# Side-chain changes in a nanobody designed against a cupin domain protein

Target, a cupin domain-containing protein from Phyllobacteriaceae: MTATEQFIVEDGPYALWSPARIEDMQANIWSGKVGTVLVSETETFRVWHISIAPGERLPFHRHVLDYFWTVLSNGRARSHYEGGAVRETTYCAGDTRHFSFAPGEHMVHDLENVGDETLVFVTVEMKAGKNAPLAL

Starting nanobody: QVKLQESGGGLVQPGGSLRLSCASSVPINSGLSMGWYRQAPGKQRELVAGIFISGLTFYADSVKGRFTISRDDAKNTVFLQMNSLTTEDTAVYYCNASLLKGILGTDYWGQGTQVTVSS

Folding the sequences together gives this model.
């Protein structure tokens, strides 16, 4: 595996979603917990570790801050997005991706490990930006 | 460019009812996820109830069984029926719409409507 790739599984309208997944999205629509464990927080950054065993998932969470992740494992995940989109990503260890948000913009999704390896990320949120951090 | 207009707030006695309305300037069945939030003096804004584009609903624990969110797509309007009101429900109530495009949402807010529960 030589590069992280993403492909579209579903573009809406929730056709592949279980009732339990929809309920998780509703309960967590404002959750700022974008990782498994918050390991460091300063005035300017939040640093998260993510560890997701095969068949497990990171619950729905809301991104409003500019952030990046570095993936430390190979693996495959499926993300379900607010609005019904479903994307599947094959991760290559060492890859880093950056995300930014316009004022008032957000992204709500989960992350489900559909591969055979534990998915491990470091995610860094930048608190000084266009949107206020969510309370934890 | 989604404009939201709330109405239906006012003064009501404990145990009373109010119905809030939120009219949208665009069709609510065109990718809008709608919700009601409230902010009491000295407190943070909190989600009260939500209704997704699918029609699924969500309620804060403090209002379950007392409040009902609904929508009328033909009128581009979302409603919050509030029953069995207590002084704890006194707040400015805000309508929110999230316009969903692909994996991103954009939040729009109404101006708010005051609800006061007082004997």

Residues are numbered sequentially along each chain, not by an antibody scheme. All structures were modeled, and every effect on binding is a prediction rather than a measurement.

At the start, the binder's CDR3 lay against target R62, Y81, E82, F101 and G104 to M107. CDR2 met target Y14 and the helical M25 and Q26, while the framework covered target W30. Each step altered the best design so far, called the reference.

## Step 1: F58Y + L104R

Our model estimated that F58Y + L104R boosted binding. In CDR3, arginine kept the leucine's contacts with target F101, E105 and M107, adding a salt bridge to E105 and a hydrogen bond to the S100 backbone. Its long stem and charged tip plausibly suited this partly nonpolar, partly acidic patch. In CDR2, Y58 met target Q26 as phenylalanine had. Both changes entered the reference.

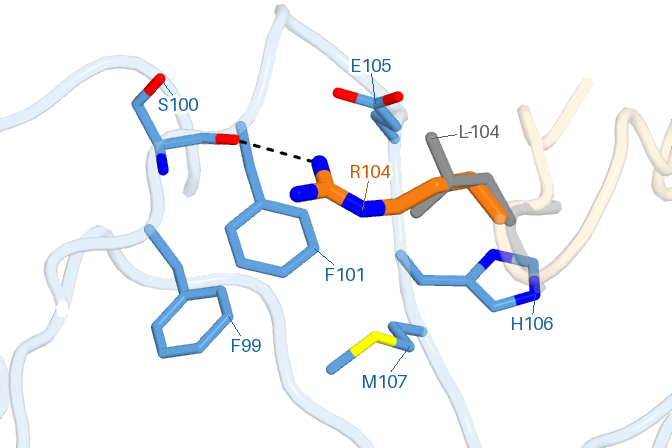
Binder L104R near target S100, F101, E105 and M107, with the old side chain gray, the new one orange and target residues blue. Here and below, any dashes link polar atoms that lie close in one sampled model; the text counts only contacts that most of the models share.

## Step 2: S54N + I103V + G105A

The predicted verdict on S54N + I103V + G105A was unchanged binding. Binder N54 stayed against target Y14, and the shorter V103 kept target Y81 but lost M107. A105 preserved the backbone-to-backbone hydrogen bond with target H106, trading another hydrogen bond to that residue for packing. The reference stood.

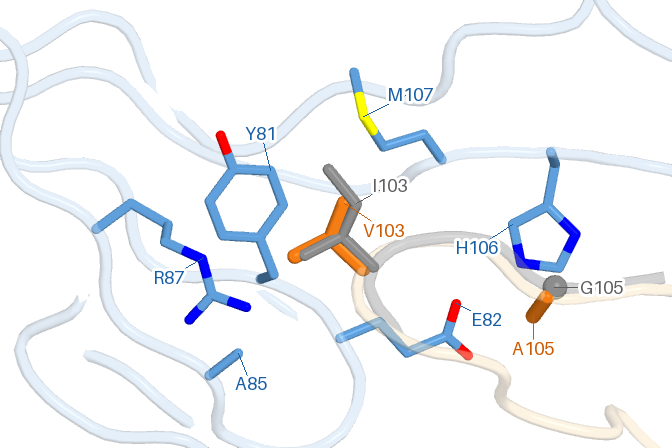
Binder I103V + G105A near target Y81, H106 and M107.

## Step 3: S54N + G105A

With S54N + G105A, modeled binding held steady against the reference. Both residues behaved as in step 2, and neither was adopted. The two variants differed only at binder position 103, so isoleucine and valine appeared roughly interchangeable there.

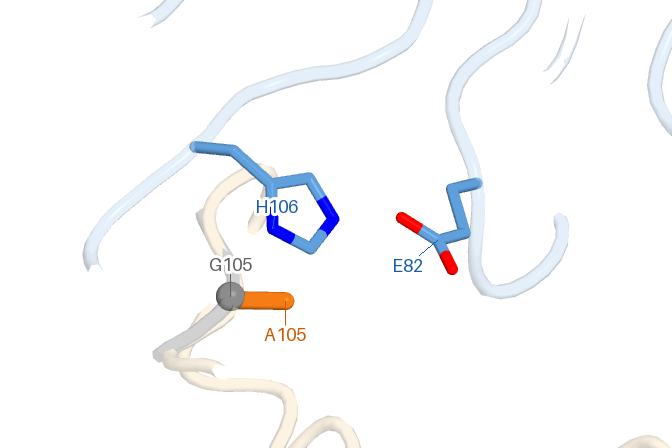
Binder G105A beside target E82 and H106.

## Step 4: Y58F + R104L + G105S

Our model estimated that Y58F + R104L + G105S sharply diminished binding, and the variant was discarded. Restoring leucine removed the polar links to target S100 and E105, while S105 kept the backbone bond to target H106. This was the starting design plus G105S. Because the fall exceeded the gain in step 1, serine probably carried a cost of its own.

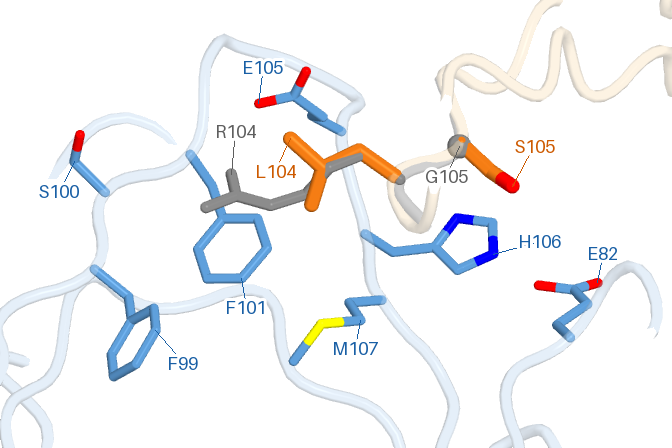
Binder R104L + G105S near target S100, F101, E105 and H106.

## Step 5: I53T + Y58L + G105T

The computed verdict on I53T + Y58L + G105T was greatly reduced binding. Binder T53 lost a marginal contact with target G83, L58 still met target Q26, and T105 still paired with target H106. Binder Y37 lost a hydrogen bond to target W30. The missing ring at 58 or the branched side chain at 105 may have been responsible, and nothing was kept.

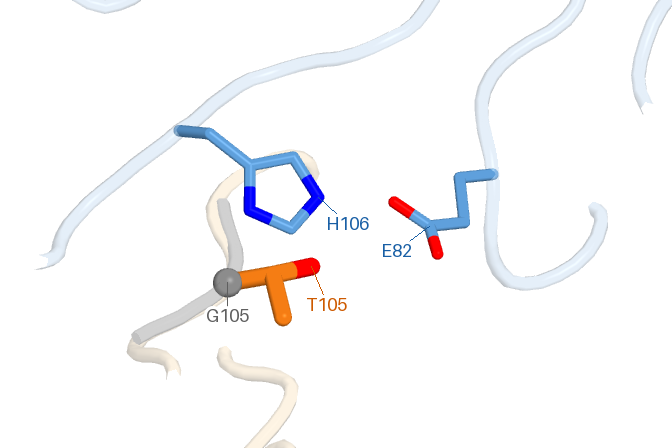
Binder G105T beside target E82 and H106.

## Step 6: F52N + Y58F + G105A

With F52N + Y58F + G105A, predicted binding improved over the reference. In CDR2, F52 had rested against target Y14, M25 and Q26, whereas asparagine hydrogen-bonded to Y14. The ring at binder 58 now reached target M25 and I29 as well as Q26, and framework Q44 gained contact with target A135. G105A had already appeared in neutral variants, so the CDR2 pair was the likelier source of the gain. This design became the reference.

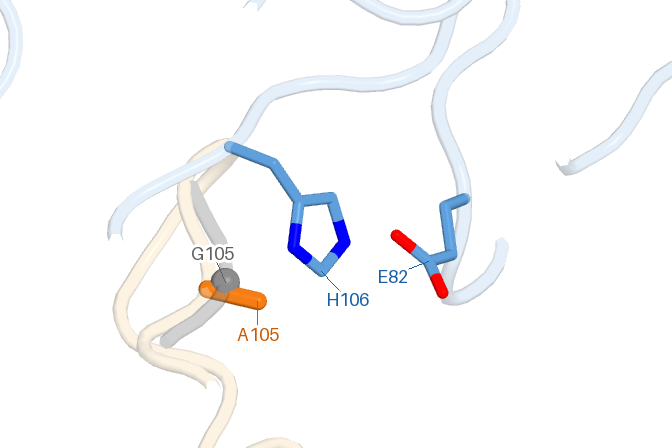
Binder G105A with target E82 and H106.

## Step 7: R104F + A105P

Our model estimated that R104F + A105P severely weakened binding. The nanobody took a different pose, in which F104 had no lasting contact and P105 met target E82 instead of H106. Phenylalanine cannot form a salt bridge and proline has no backbone NH to donate, so either could have dislodged CDR3. The reference was retained.

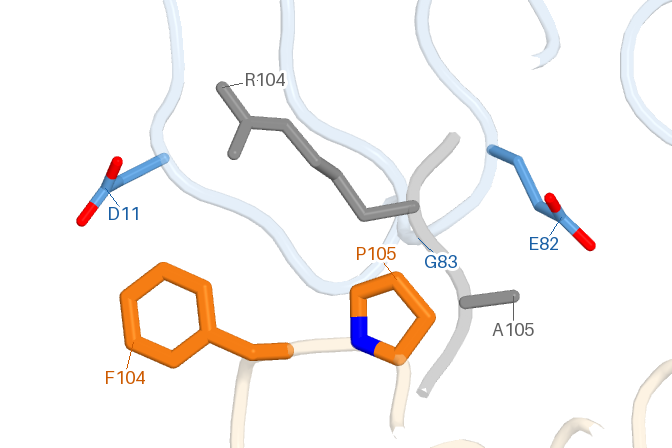
Binder R104F + A105P near target D11, E82 and G83, with the old binder laid onto the new pose.

## Step 8: S54N + F58Y + I103V

The predicted verdict on S54N + F58Y + I103V was reduced binding, so the reference stood. Binder N54 left target Y14 to bond with the P13 backbone, and binder N52 and L56 also lost Y14. Y58 gave up target M25 and I29 while gaining A27, and V103 exchanged target M107 for R87. As valine had been neutral earlier, the rearranged CDR2 was the more probable cause.

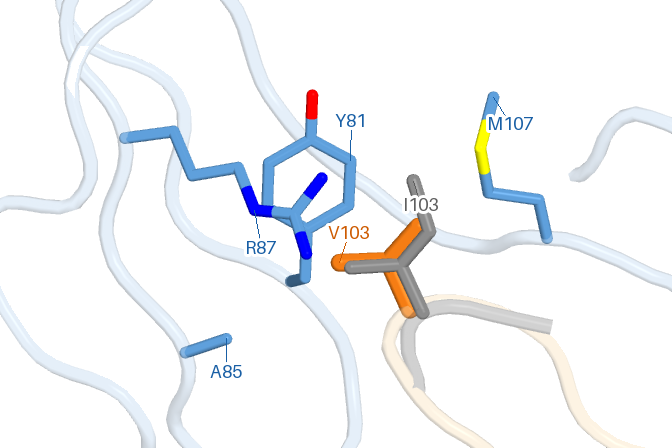
Binder I103V near target Y81, R87 and M107.

## Step 9: S30T + I53R + A105S

With S30T + I53R + A105S, computed binding deteriorated steeply. Position 30, in CDR1, stayed clear of the target. Binder R53 formed a new salt bridge with target D11, but the bond from binder N52 to target Y14 disappeared. S105 kept alanine's contacts with target H106, yet serine there again accompanied a large loss. None of the changes was kept.

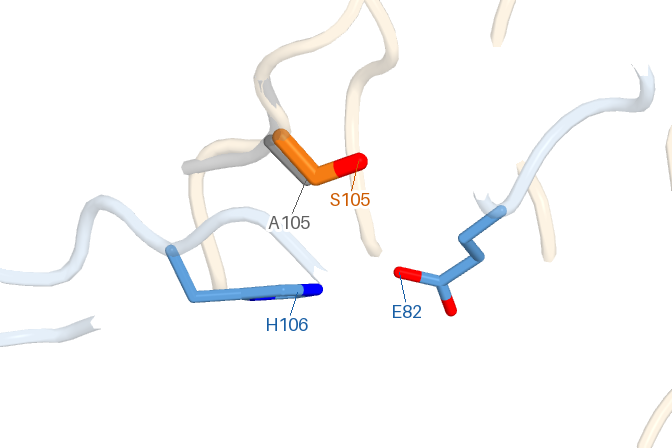
Binder A105S beside target E82 and H106.

## Step 10: G31L + I53R + I103V

Our model estimated that G31L + I53R + I103V strengthened binding. L31, in CDR1, made no persistent contact, although neighboring L32 now reached target E82. R53 only grazed target G83, without the D11 salt bridge, and V103 again exchanged target M107 for R87. These small shifts did not clearly explain the gain. All three changes entered the reference.

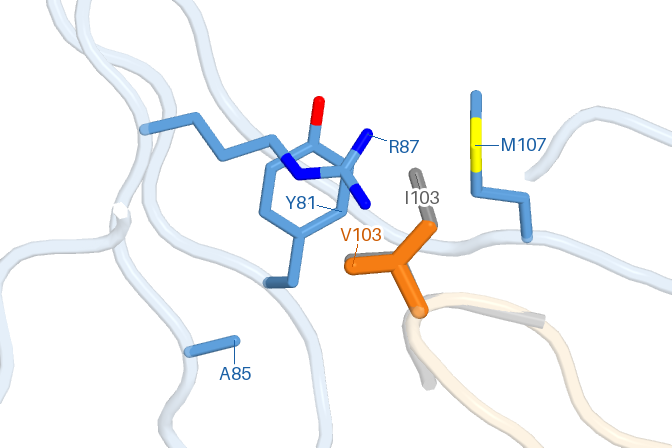
Binder I103V with target Y81, A85, R87 and M107.

## Step 11: S54R + L56F + F58M

The modeled verdict on S54R + L56F + F58M was much weaker binding. The larger R54 and F56 kept their neighbors and added target P13 and Q26, respectively. M58, however, lost target M25 and only brushed Q26 and I29. The hydrogen bonds from binder N52 to target Y14 and from binder T57 to target Q26 also vanished. Extra bulk apparently could not make up for these losses, and the variant was dropped.

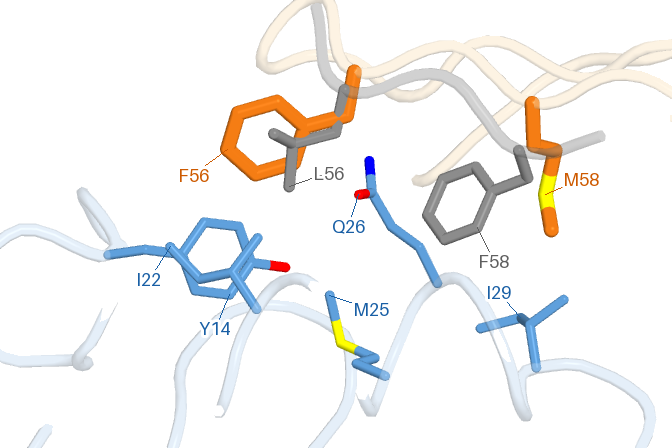
Binder L56F + F58M near target Y14, I22, M25, Q26 and I29.

## Step 12: R104S + A105L

With R104S + A105L, predicted binding fell far below the reference, which was retained. The complex could not be placed reliably, so no new contacts could be assigned. Serine lacks the reach and charge that arginine brought to target E105, and leucine may have been too large beside target H106.

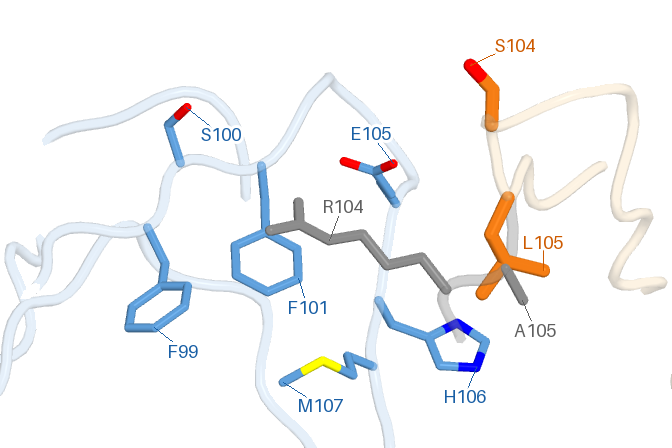
Binder R104S + A105L near target S100, F101, E105 and H106, with the variant laid onto the earlier design's pose.

## Step 13: T57A + S98G + T106I

Our model estimated that T57A + S98G + T106I greatly diminished binding. In CDR3, I106 settled against target E105, which threonine had only skimmed, while G98 lost a faint contact with target H106. In CDR2, A57 no longer made the backbone hydrogen bond to target Q26, and binder N52 and S54 lost target Y14. Since alanine has the same backbone groups as threonine, the loop had probably shifted. The changes were discarded.

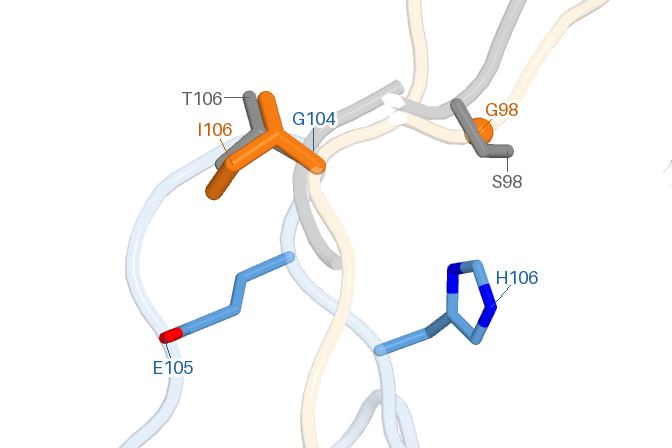
Binder T106I + S98G near target G104, E105 and H106.

## Step 14: S54T + S98Y + R104S

The computed verdict on S54T + S98Y + R104S was sharply reduced binding. In an altered pose, binder Y98 hydrogen-bonded to target E82 and lay against target H106. T54 left target Y14 for a glancing contact with Q26, and S104 retained none of the arginine's interactions. As in step 7, replacing R104 coincided with a displaced binder. The reference stood.

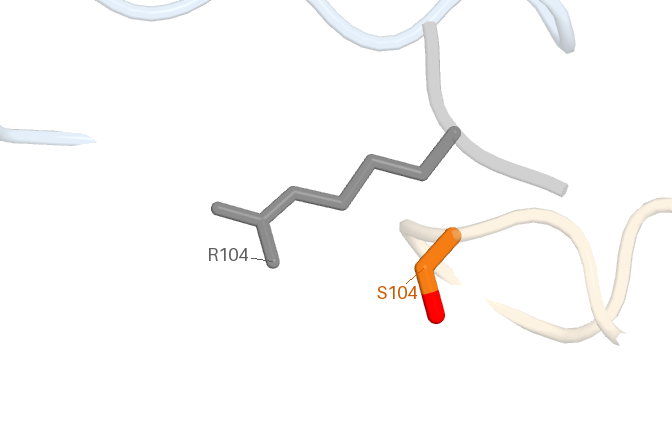
Binder R104S, with the old binder laid onto the new pose and no target residue close enough to draw.

## Step 15: L32K + S33I + T106N

With L32K + S33I + T106N, modeled binding dropped well below the reference. In CDR1, K32 left target E82 for a salt bridge with target D11, and I33 took over the packing against E82. N106 remained marginal. Binder S54 lost target Y14, and binder F58 lost target I29. As in step 9, reaching D11 came with losses in CDR2, perhaps because it pulled the binder out of position. The variant was not kept.

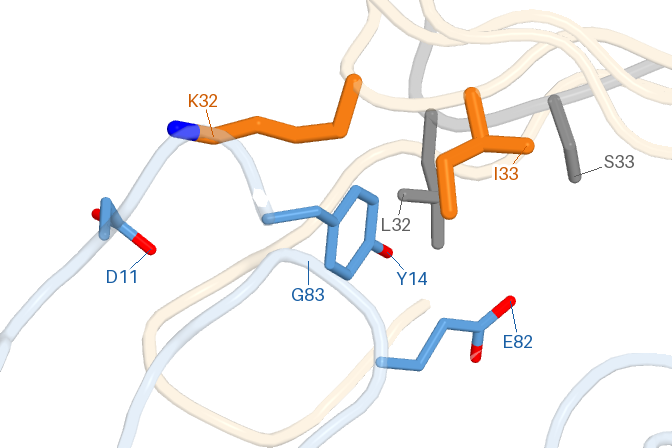
Binder L32K + S33I near target D11, Y14, E82 and G83.

## The final design

The best design came from step 10 and differed from the start by G31L + F52N + I53R + I103V + L104R + G105A. Its predicted binding was far better than the starting design's, and its interface was modeled with confidence.

Final nanobody: QVKLQESGGGLVQPGGSLRLSCASSVPINSLLSMGWYRQAPGKQRELVAGINRSGLTFYADSVKGRFTISRDDAKNTVFLQMNSLTTEDTAVYYCNASLLKGVRATDYWGQGTQVTVSS

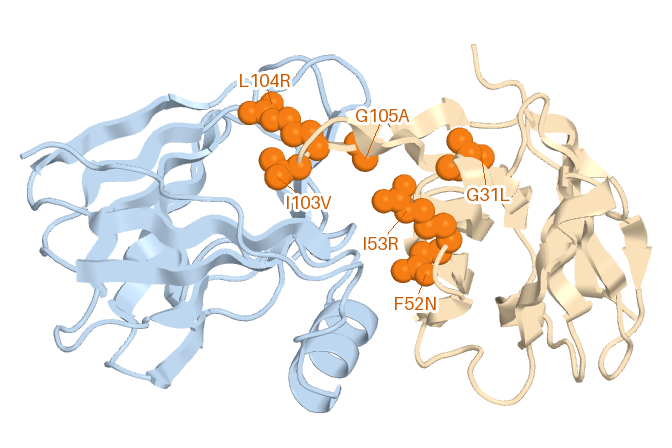
The final complex, with the target pale blue, the binder pale orange and side chains that differ from the start as orange spheres.

## What the predictions favor

Most changes were tested in groups, so individual preferences remain inferences. In CDR3, the predictions favored arginine at 104, lying along target F101 and M107 and bonding to S100 and E105. Position 105 suited alanine or glycine, paired with the target H106 backbone, and 103 accepted valine or isoleucine against target Y81. Binder D107, never varied, linked to target R62, G104 and H106.

In CDR2, they favored asparagine at 52 bonding to target Y14, with S54 and L56 alongside, T57 bonding to target Q26, and phenylalanine at 58 over target M25, Q26 and I29. Framework Y37 and L47 covered target W30.

The predictions argued against replacing binder R104, exceeding alanine's size at 105, or removing the ring at 58. New salt bridges to target D11 appeared only in much poorer designs, which had also lost CDR2 contacts with target Y14.